An antibody against a Campylobacter KH domain

How does an antibody grip the exposed edge of a protein fold, where backbone groups available for hydrogen bonding lie among acidic side chains and patches of hydrocarbon? Polar groups need partners to repay the cost of leaving water, while nonpolar groups need a close fit. That is the problem posed by our target, a KH domain-containing protein from an unclassified Campylobacter. All structures and outcomes here are model predictions, and experiments might show different effects on binding.

The target sequence is: MVKEFIFTYAKTIAANPERLEIFVEEKENNLIDIVIMATKIDAGRLIGKSGKIITAIKTIAVNHKNTQKLNYKITVKTFDE

The starting antibody Fv is: VH: QVQLVQSGAEVKKPGSSVKVSCKASGGIVTDLDISWVRQAPGQGLEWMGWISFSDGKTNYAQKFQGRVIITADESSNTAYMELNSLKSEDTAVYYCAKHLSYLSARVPGDYATIIHIWGQGTMVTVSS VL: DIVLTQTPLSLPVSLGDQASISCRSSQSSDDSDGYTSLHWYLQKPGQSPKLLIYKAYIRASGVPDRFSGSGSGTDFTLKISRVEAEDLGVYFCSQSSDSATTTFGAGTKLELK

Predicted structure:
Amino acid sequence: MVKEFIFTYAKTIAANPERLEIFVEEKENNLIDIVIMATKIDAGRLIGKSGKIITAIKTIAVNHKNTQKLNYKITVKTFDE
Amino acid sequence: QVQLVQSGAEVKKPGSSVKVSCKASGGIVTDLDISWVRQAPGQGLEWMGWISFSDGKTNYAQKFQGRVIITADESSNTAYMELNSLKSEDTAVYYCAKHLSYLSARVPGDYATIIHIWGQGTMVTVSS
Amino acid sequence: DIVLTQTPLSLPVSLGDQASISCRSSQSSDDSDGYTSLHWYLQKPGQSPKLLIYKAYIRASGVPDRFSGSGSGTDFTLKISRVEAEDLGVYFCSQSSDSATTTFGAGTKLELK
């Protein structure tokens, strides 16, 4: 649910949306660990100036409909690193 | 936290069948794709096949095609692996394992087979 | 069929050593698009395997940063910068395909000298 929403949003930002991948790990204590894989250029876009874009993505995850009161950790990583 | 709990150890005679269960419980269960992997004593890991709970599609390793049947009961979050025509070489620990949840823009509905959370294993001993 | 060749099969170490484990695939685990489908697992004695590194480079949650993965194409390496006692066990590489099949390497046993 949240992963599909984040993925759709990230595709609107990316220069190479066809290269985006999302991995989701269900962790202890209702933590959902989301890793967004992108090209180096798109990792920069997804983080944004002073982290403003990645902060917006985190805000979307926190404010998404969440009946189970999930916590999210969202990380952007690049291929080959 | 999601956990996979498998049925208990079994001792079987050659020519018989075994059916191992694997129940997903605890934590938040998202998409369930389950692989079965076995390990003979002192040996490496051997992938047998997997099932998607969402559509019931299966994929089997060539070596096990025709002998293995993997099924799922979505209502109970339980997968089953049945291995037929058992031989002594089938003596092994049988693991179920949940795949990592994954989305890709490259191929719609595509997913990486990344095995993430493993059950405790079920020892199956085949002896006369 | 994909064949994964791990080297060495046994790696004796002292605690604090750097360790390096190789996995070579008979077929590229990525194509011209740069995706990789190679993963690393650790199986400690008497335990189920645990995912360490996926997609050649990404540490699974809770995996210490002394573990790192590198490589592309057919040649991949897992490195441990400073071996600790909890790192002992058997390391497996695996490769998955677009058709959702998986192959495991034979394993590398990391053990004390």
């Amino acid at each position: 649910m949240v992963k599909e929403f984040i993925f759709t949003y990230a595709k609107t930002i990316a220069a190479n949306p066809e290269r985006l991948e999302i991995f989701v790990e269900e962790k202890e204590n209702n933590l959902i660990d989301i890793v967004i894989m992108a090209t180096k250029i798109d990792a920069g876009r997804l983080i944004g100036k002073s982290g403003k874009i990645i902060t917006a993505i985190k805000t979307i995850a926190v404010n998404h409909k969440n009946t189970q009161k999930l916590n999210y950790k969202i990380t952007v990583k690049t291929f080959d690193e | 936290q999601v956990q996979l709990v498998q049925s208990g150890a079994e001792v079987k005679k050659p020519g018989s069948s075994v059916k191992v269960s694997c129940k997903a419980s605890g934590g938040i269960v998202t998409d369930l794709d389950i692989s079965w992997v076995r390990q003979a004593p002192g040996q490496g890991l051997e992938w047998m096949g997997w099932i998607s709970f969402s559509d019931g599609k299966t994929n089997y390793a060539q070596k096990f095609q025709g002998r293995v049947i993997i099924t799922a009961d979505e209502s109970s979050n339980t997968a089953y692996m049945e291995l037929n025509s058992l031989k002594s070489e089938d003596t092994a620990v049988y693991y179920c394992a949940k795949h990592l949840s994954y989305l890709s823009a490259r191929v719609p509905g595509d997913y990486a087979t990344i095995i993430h959370i493993w059950g405790q294993g079920t020892m199956v001993t085949v002896s006369s | 069929d994909i064949v994964l060749t791990q080297t060495p099969l046994s790696l004796p170490v002292s605690l604090g050593d750097q360790a390096s484990i190789s996995c070579r695939s008979s077929q590229s685990s990525d194509d011209s698009d740069g995706y990789t489908s190679l993963h690393w697992y650790l199986q400690k004695p008497g335990q189920s395997p645990k995912l360490l590194i996926y997609k050649a480079y990404i540490r699974a949650s809770g995996v210490p940063d002394r573990f790192s993965g590198s490589g592309s194409g057919t040649d991949f390496t897992l490195k441990i910068s400073r071996v600790e006692a909890e790192d002992l066990g058997v390391y497996f590489c695996s490769q998955s395909s677009d058709s959702a099949t998986t192959t495991f390497g034979a394993g590398t046993k990391l053990e004390l000298k």

Numbering runs sequentially along each chain, without an antibody numbering scheme. At the start, the third heavy-chain loop lies along a target strand, with heavy-chain S101 and L103 making backbone hydrogen bonds to target V24 and I22. The second light-chain loop and its neighbors meet target E21, F23 and E25. We compare each candidate with the incumbent, the best design so far.

We begin with heavy-chain I28M, L103E and R106S, and predicted binding is greatly reduced. Heavy-chain I28 originally touches target Q68 and L70, R106 grazes target E18, and L103 rests against target K3, E4 and F7. A glutamate beside that aromatic ring and another acid could be costly, but the candidate has no reliable docked structure in which to check this.

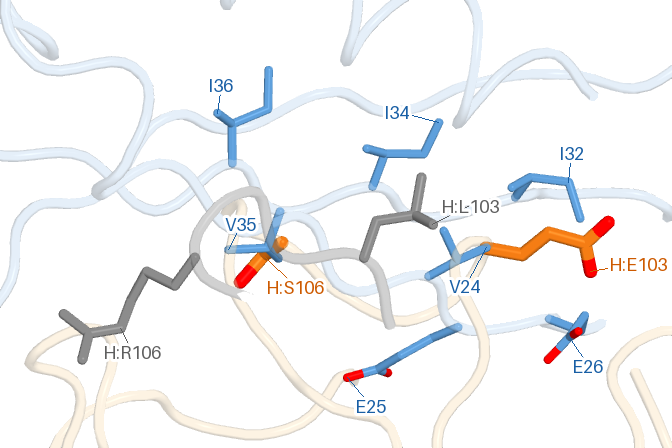
Heavy-chain L103E and R106S are laid onto the earlier pose near target V24, E25, E26 and I32, with old side chains gray, new ones orange and target residues blue. Throughout, dashed lines are the polar contacts of just the one model drawn; the text counts only contacts that most of the models share.

Heavy-chain S101I and L103F, with light-chain K55L, score far below the incumbent. The new placement is uncertain, but we know what is removed: the heavy-chain serine's hydrogen bond to target K3 and the light-chain lysine's salt bridge to target E21. Hydrocarbon can replace neither, and phenylalanine may also crowd the space that leucine fills.

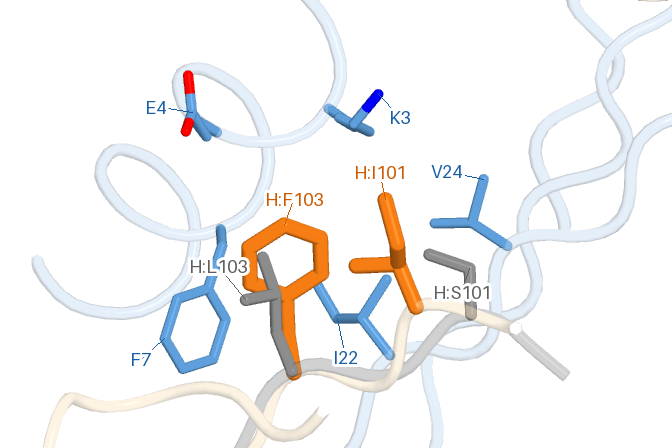
Heavy-chain L103F and S101I are shown with target K3, E4, F7, I22 and V24.

The combination of heavy-chain L100Y and A105R with light-chain S61Y is computed to be highly unfavorable. In the incumbent, heavy-chain L100 lies against target F23 and E25, heavy-chain A105 against target F7 and E18, and light-chain S61 hydrogen-bonds to target E25, K27 and D33. All three side chains grow, so crowding is plausible, though the model cannot place the complex with confidence.

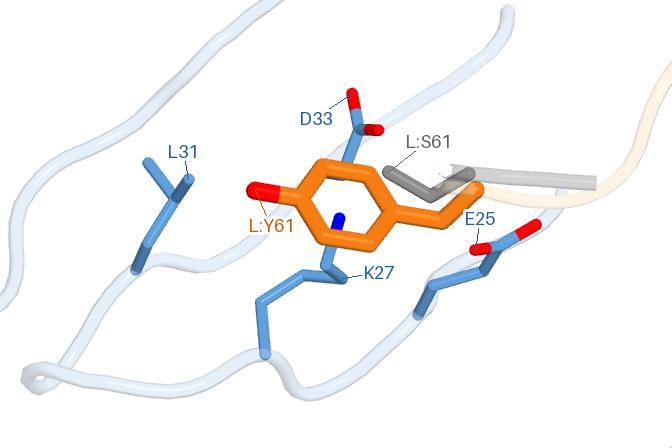
Light-chain S61Y is laid onto the earlier pose beside target E25, K27 and D33.

Heavy-chain Y102L and S104N, with light-chain A60E, are strongly disfavored by the calculation. The heavy-chain ring that meets target E21 and F23 disappears, and the light-chain glutamate introduces an acid near target E25. Heavy-chain S104 has only marginal contacts to lose. Again there is no dependable structure to separate these effects.

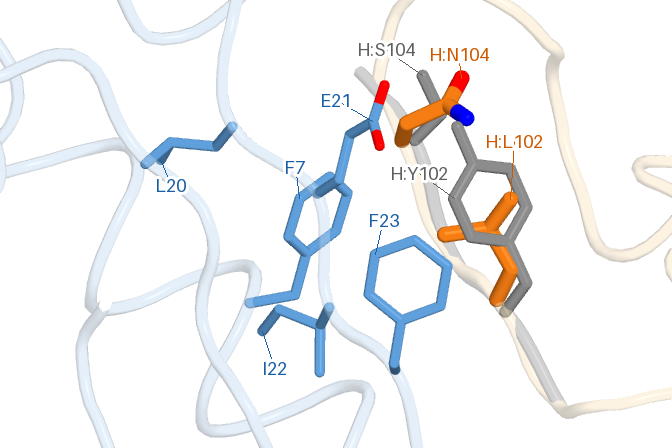
Heavy-chain Y102L and S104N are shown with target F7, L20, E21, I22 and F23.

With heavy-chain S101E alone, the predicted effect is negative. Serine hydrogen-bonds to target K3, so an acid might seem a natural partner for that lysine. But target E26 is also nearby and could repel it, an inference that the uncertain binding geometry cannot confirm.

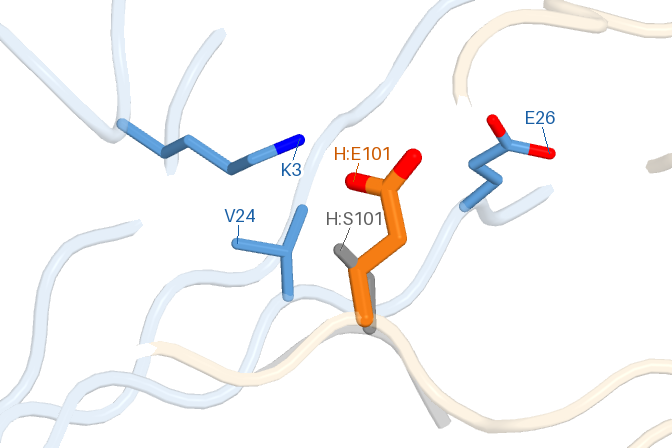
Heavy-chain S101E is shown with target K3, V24 and E26.

Now take heavy-chain Y102F and L103V with light-chain Y57R. Predicted binding is improved. The phenylalanine gives up a hydrogen bond to target E21 but stays against target F23. The valine keeps the backbone bond to target I22 and the contacts with K3 and F7, while trading contact with E4 for packing against I22. Its branched shape suits a strand. The light-chain arginine turns a simple contact with target D80 into a salt bridge. We cannot divide the credit, and all three mutations pass into the new incumbent.

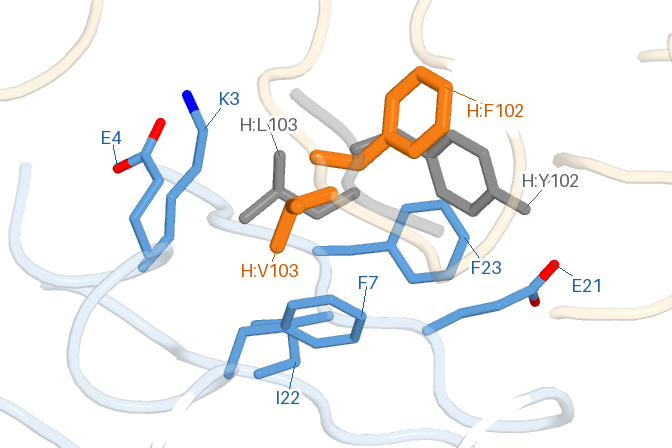
Heavy-chain L103V and Y102F are shown with target K3, E4, F7, E21, I22 and F23.

Heavy-chain V29F, L100T and F102Y together score far below this incumbent, with no trustworthy placement on the target. Heavy-chain V29 sits against target I32 and L70, where a ring may be too bulky, and threonine offers target F23 less hydrocarbon than leucine does. The restored tyrosine is compatible with docking in the starting design, so suspicion falls more on the other two.

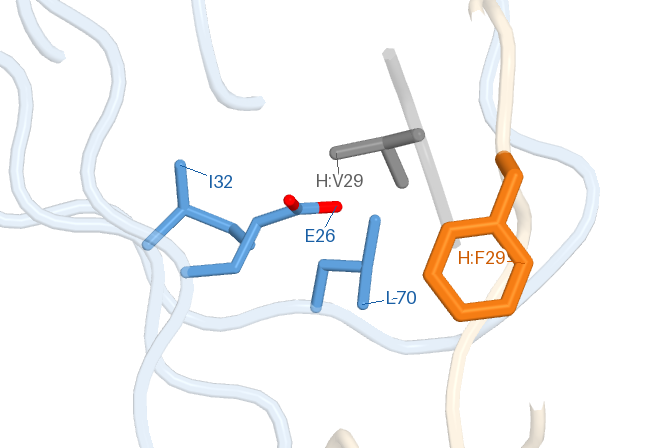
Heavy-chain V29F is laid onto the earlier pose beside target E26, I32 and L70.

Heavy-chain G27L leaves predicted binding essentially unchanged. Where glycine only skims the surface, leucine reaches target Q68 and L70, but heavy-chain V29 loses its backbone hydrogen bond to target E26. Gain and loss may cancel, and the glycine stays.

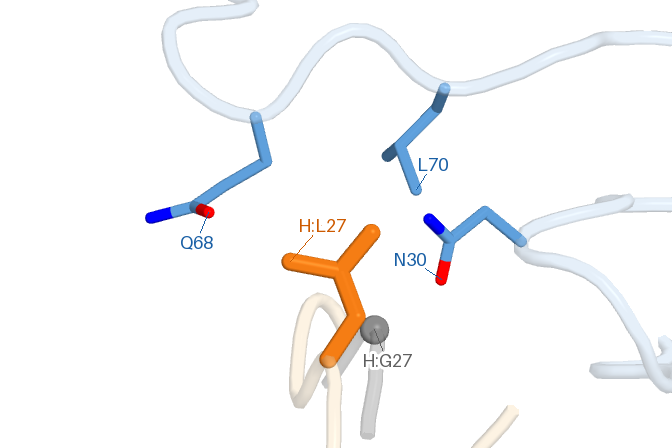
Heavy-chain G27L is shown with target N30, Q68 and L70.

For light-chain Y54R, the predicted effect is strongly negative. This framework tyrosine lies against target F23 and E25 and hydrogen-bonds to the latter. Arginine still touches F23 and forms a salt bridge to target E21, but it abandons E25, and the antibody shifts on the target. The tyrosine's ring and hydroxyl appear to hold an arrangement that a new charge pair cannot replace.

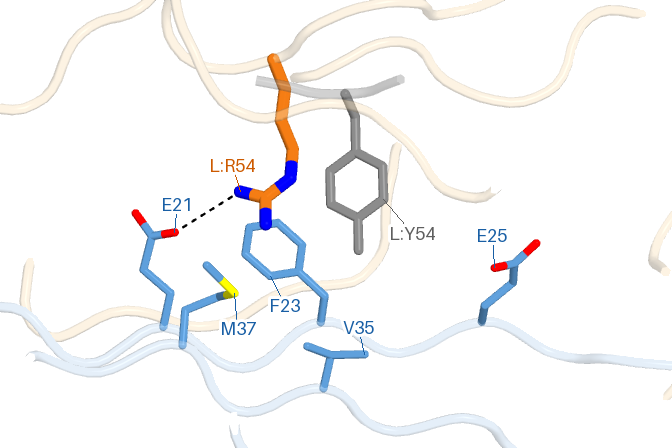
Light-chain Y54R is shown with target E21, F23, E25, V35 and M37.

Heavy-chain G27L, now accompanied by light-chain Y35S and S61D, scores about level with the incumbent. The leucine meets target N30, I32 and L70, and the new serine loses a faint contact with target E21. The aspartate pairs with target K27 at the expense of hydrogen bonds to target E25 and D33, while heavy-chain K98 loses its salt bridge to target E26. This looks like an even exchange, and none of it is kept.

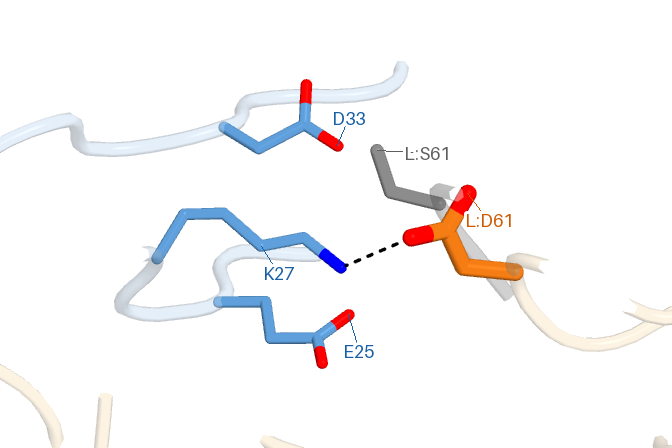
Light-chain S61D is shown with target E25, K27 and D33.

Heavy-chain H116Y is favored by the calculation. Like histidine, tyrosine rests against target E25, but it also hydrogen-bonds to the backbone of target E26. The longer reach of its hydroxyl probably explains the gain, which comes despite the loss of the heavy-chain V29 bond to that same residue. This candidate becomes the incumbent.

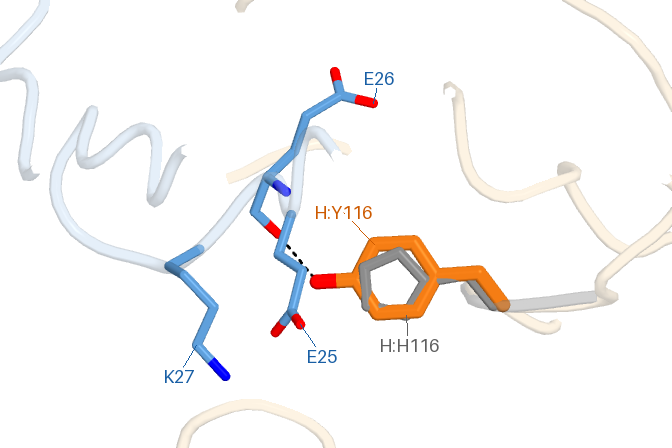
Heavy-chain H116Y is shown with target E25, E26 and K27.

Light-chain D33N reduces predicted binding. A glancing contact with target R19 becomes a backbone hydrogen bond, but the negative charge near that arginine is gone. Farther away, heavy-chain V29 and T30 lose packing against target L70, V24 and E26. The local contacts do not clearly explain the result.

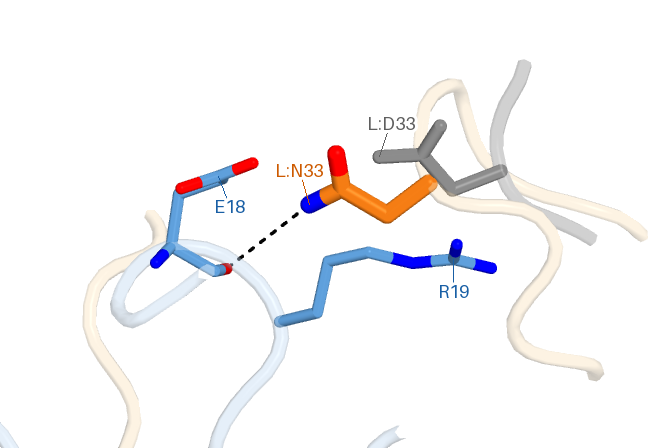
Light-chain D33N is shown with target E18 and R19.

Heavy-chain S101P and F102Y, with light-chain R57S, are computed to be unfavorable. Proline touches target K3 and V24 and retains a backbone bond to V24, but lacks serine's hydroxyl for bonding to K3. Tyrosine adds contact with target E21 without recovering its earlier hydrogen bond. Light-chain R57 has no persistent target contact by this stage, and neither does its replacement. The missing serine hydroxyl is one possible cause.

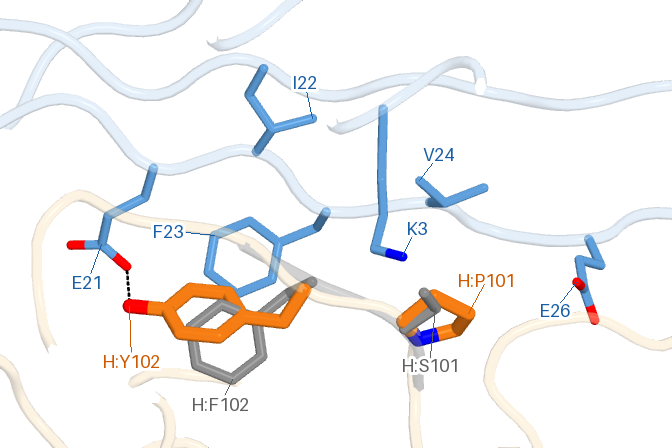
Heavy-chain S101P and F102Y are shown with target K3, E21, I22, F23, V24 and E26.

With heavy-chain V103E and Y116F and light-chain R59N, predicted binding is sharply reduced. The glutamate forms a salt bridge to target K3, but heavy-chain D31 loses its own, and side-chain packing against target I22 disappears. Phenylalanine stays against target E25 without the hydrogen bond to E26, while the light-chain asparagine loses arginine's slight contacts with target E25 and K77. Moving a salt bridge seems poor compensation for these losses, even with new backbone bonds farther along the loop.

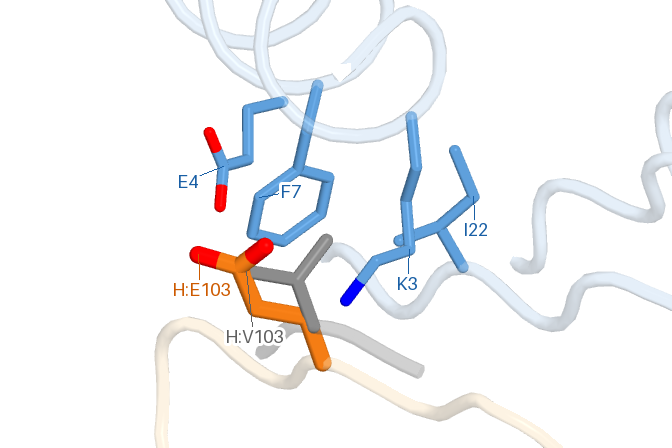
Heavy-chain V103E is shown with target K3, E4, F7 and I22.

Heavy-chain V29S, with light-chain D33N and A60V, scores above the incumbent. The serine exchanges packing against target L70 for loose contacts there and nearby, the asparagine has no lasting target contact, and the valine just brushes target E25 and K27. These contacts do not explain the gain. Since light-chain D33N is disfavored on its own, the other mutations or the combination are probably responsible. All three are carried forward.

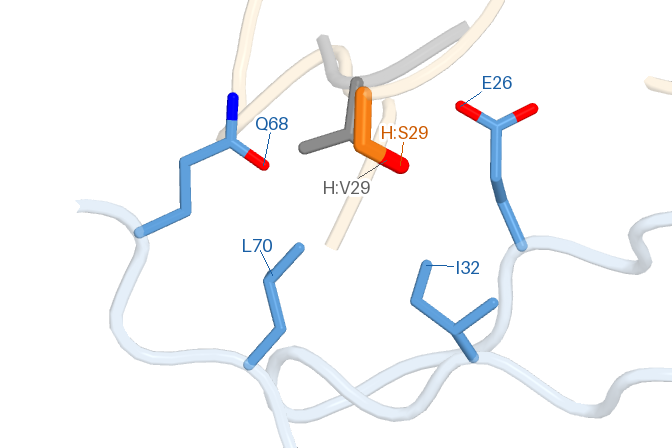
Heavy-chain V29S is shown with target E26, I32, Q68 and L70.

Heavy-chain S101E, tried in this new background, has a negative predicted effect. The glutamate forms a salt bridge to target K3 and keeps the backbone bond to target V24. However, it also sits close to target E26, which loses its hydrogen bond from heavy-chain T30. Repulsion between the two acids would fit both attempts at this mutation.

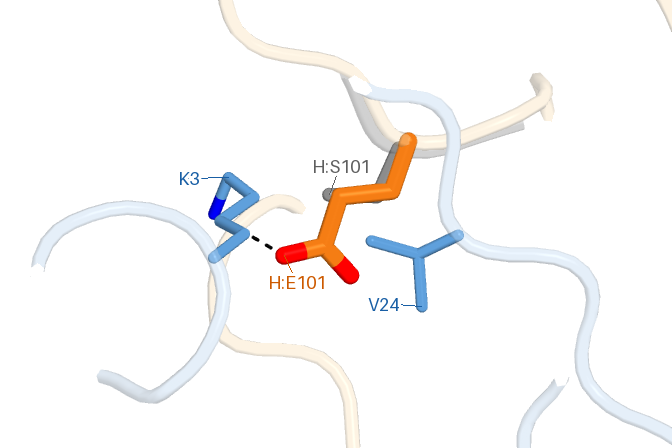
Heavy-chain S101E is shown with target K3 and V24.

Heavy-chain A105M, with light-chain I58S and V60I, is disfavored by the calculation. Methionine extends alanine's contact with target E18 to F7, K11 and P17, and the new light-chain isoleucine reaches target E25. Light-chain I58, however, covers target F23 and M37, and serine largely vacates that patch. Uncovering this nonpolar surface may outweigh the added contacts.

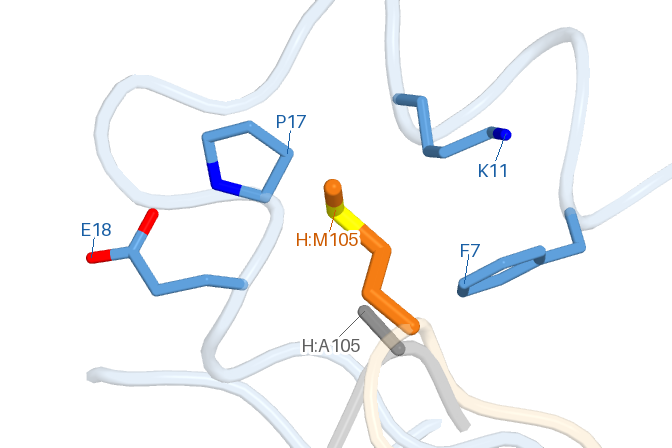
Heavy-chain A105M is shown with target F7, K11, P17 and E18.

Heavy-chain A105Y and R106Y, with light-chain I58S, score far below the incumbent. The first tyrosine reaches target K11, P17 and E18. The second lies against E18 and removes a positive charge from beside target R19. Yet the light-chain serine again leaves target F23 and M37. That shared loss is suggestive, although the two bulky rings may carry a cost of their own.

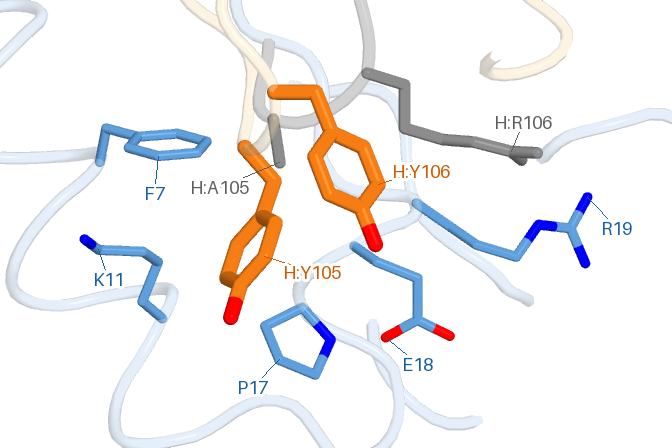
Heavy-chain A105Y and R106Y are shown with target F7, K11, P17, E18 and R19.

The best design overall therefore carries heavy-chain V29S, Y102F, L103V and H116Y, with light-chain D33N, Y57R and A60V. It scores far above the starting antibody, and its interface is predicted with confidence.

Its sequence is: VH: QVQLVQSGAEVKKPGSSVKVSCKASGGISTDLDISWVRQAPGQGLEWMGWISFSDGKTNYAQKFQGRVIITADESSNTAYMELNSLKSEDTAVYYCAKHLSFVSARVPGDYATIIYIWGQGTMVTVSS VL: DIVLTQTPLSLPVSLGDQASISCRSSQSSDDSNGYTSLHWYLQKPGQSPKLLIYKARIRVSGVPDRFSGSGSGTDFTLKISRVEAEDLGVYFCSQSSDSATTTFGAGTKLELK

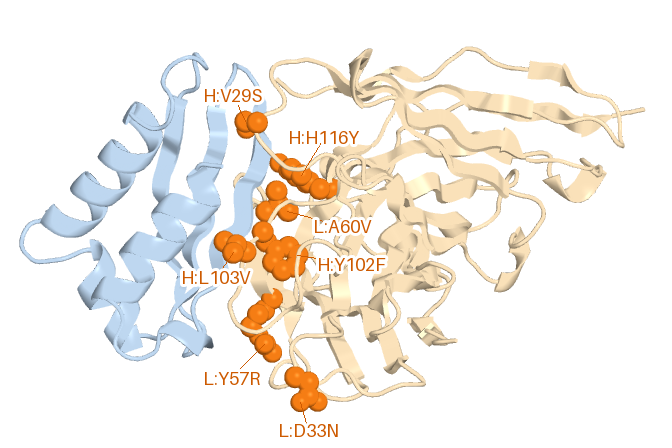
The final complex is shown with the target pale blue, the antibody pale orange and the side chains that differ from the start as orange spheres.

So what does this target want? The predictions favor backbone pairing with target I22 and V24, supplied by a compact nonpolar residue at heavy-chain 103 and a small, neutral hydrogen-bonding residue at heavy-chain 101. They favor hydrophobic cover for target F23 from heavy-chain L100, F102 and I114 and light-chain I58. Tyrosines at light-chain 54 and heavy-chain 116, both supported by single mutations, combine packing against target E25 with a hydrogen bond. Around them, the best design pairs heavy-chain D31 with target K3, heavy-chain K98 with target E26, and light-chain K55 with target E21, while light-chain S61 supplies further hydrogen bonds.

The calculations argue against glutamate at heavy-chain 101 and arginine at light-chain 54, even though each can form a salt bridge. Less directly, since the mutations come in groups, they discourage an acid at heavy-chain 103, bulk at heavy-chain 105 and a small polar residue at light-chain 58. Above all, they favor preserving the strand pairing and the cover over target F23, then adding hydrogen bonds that leave both undisturbed.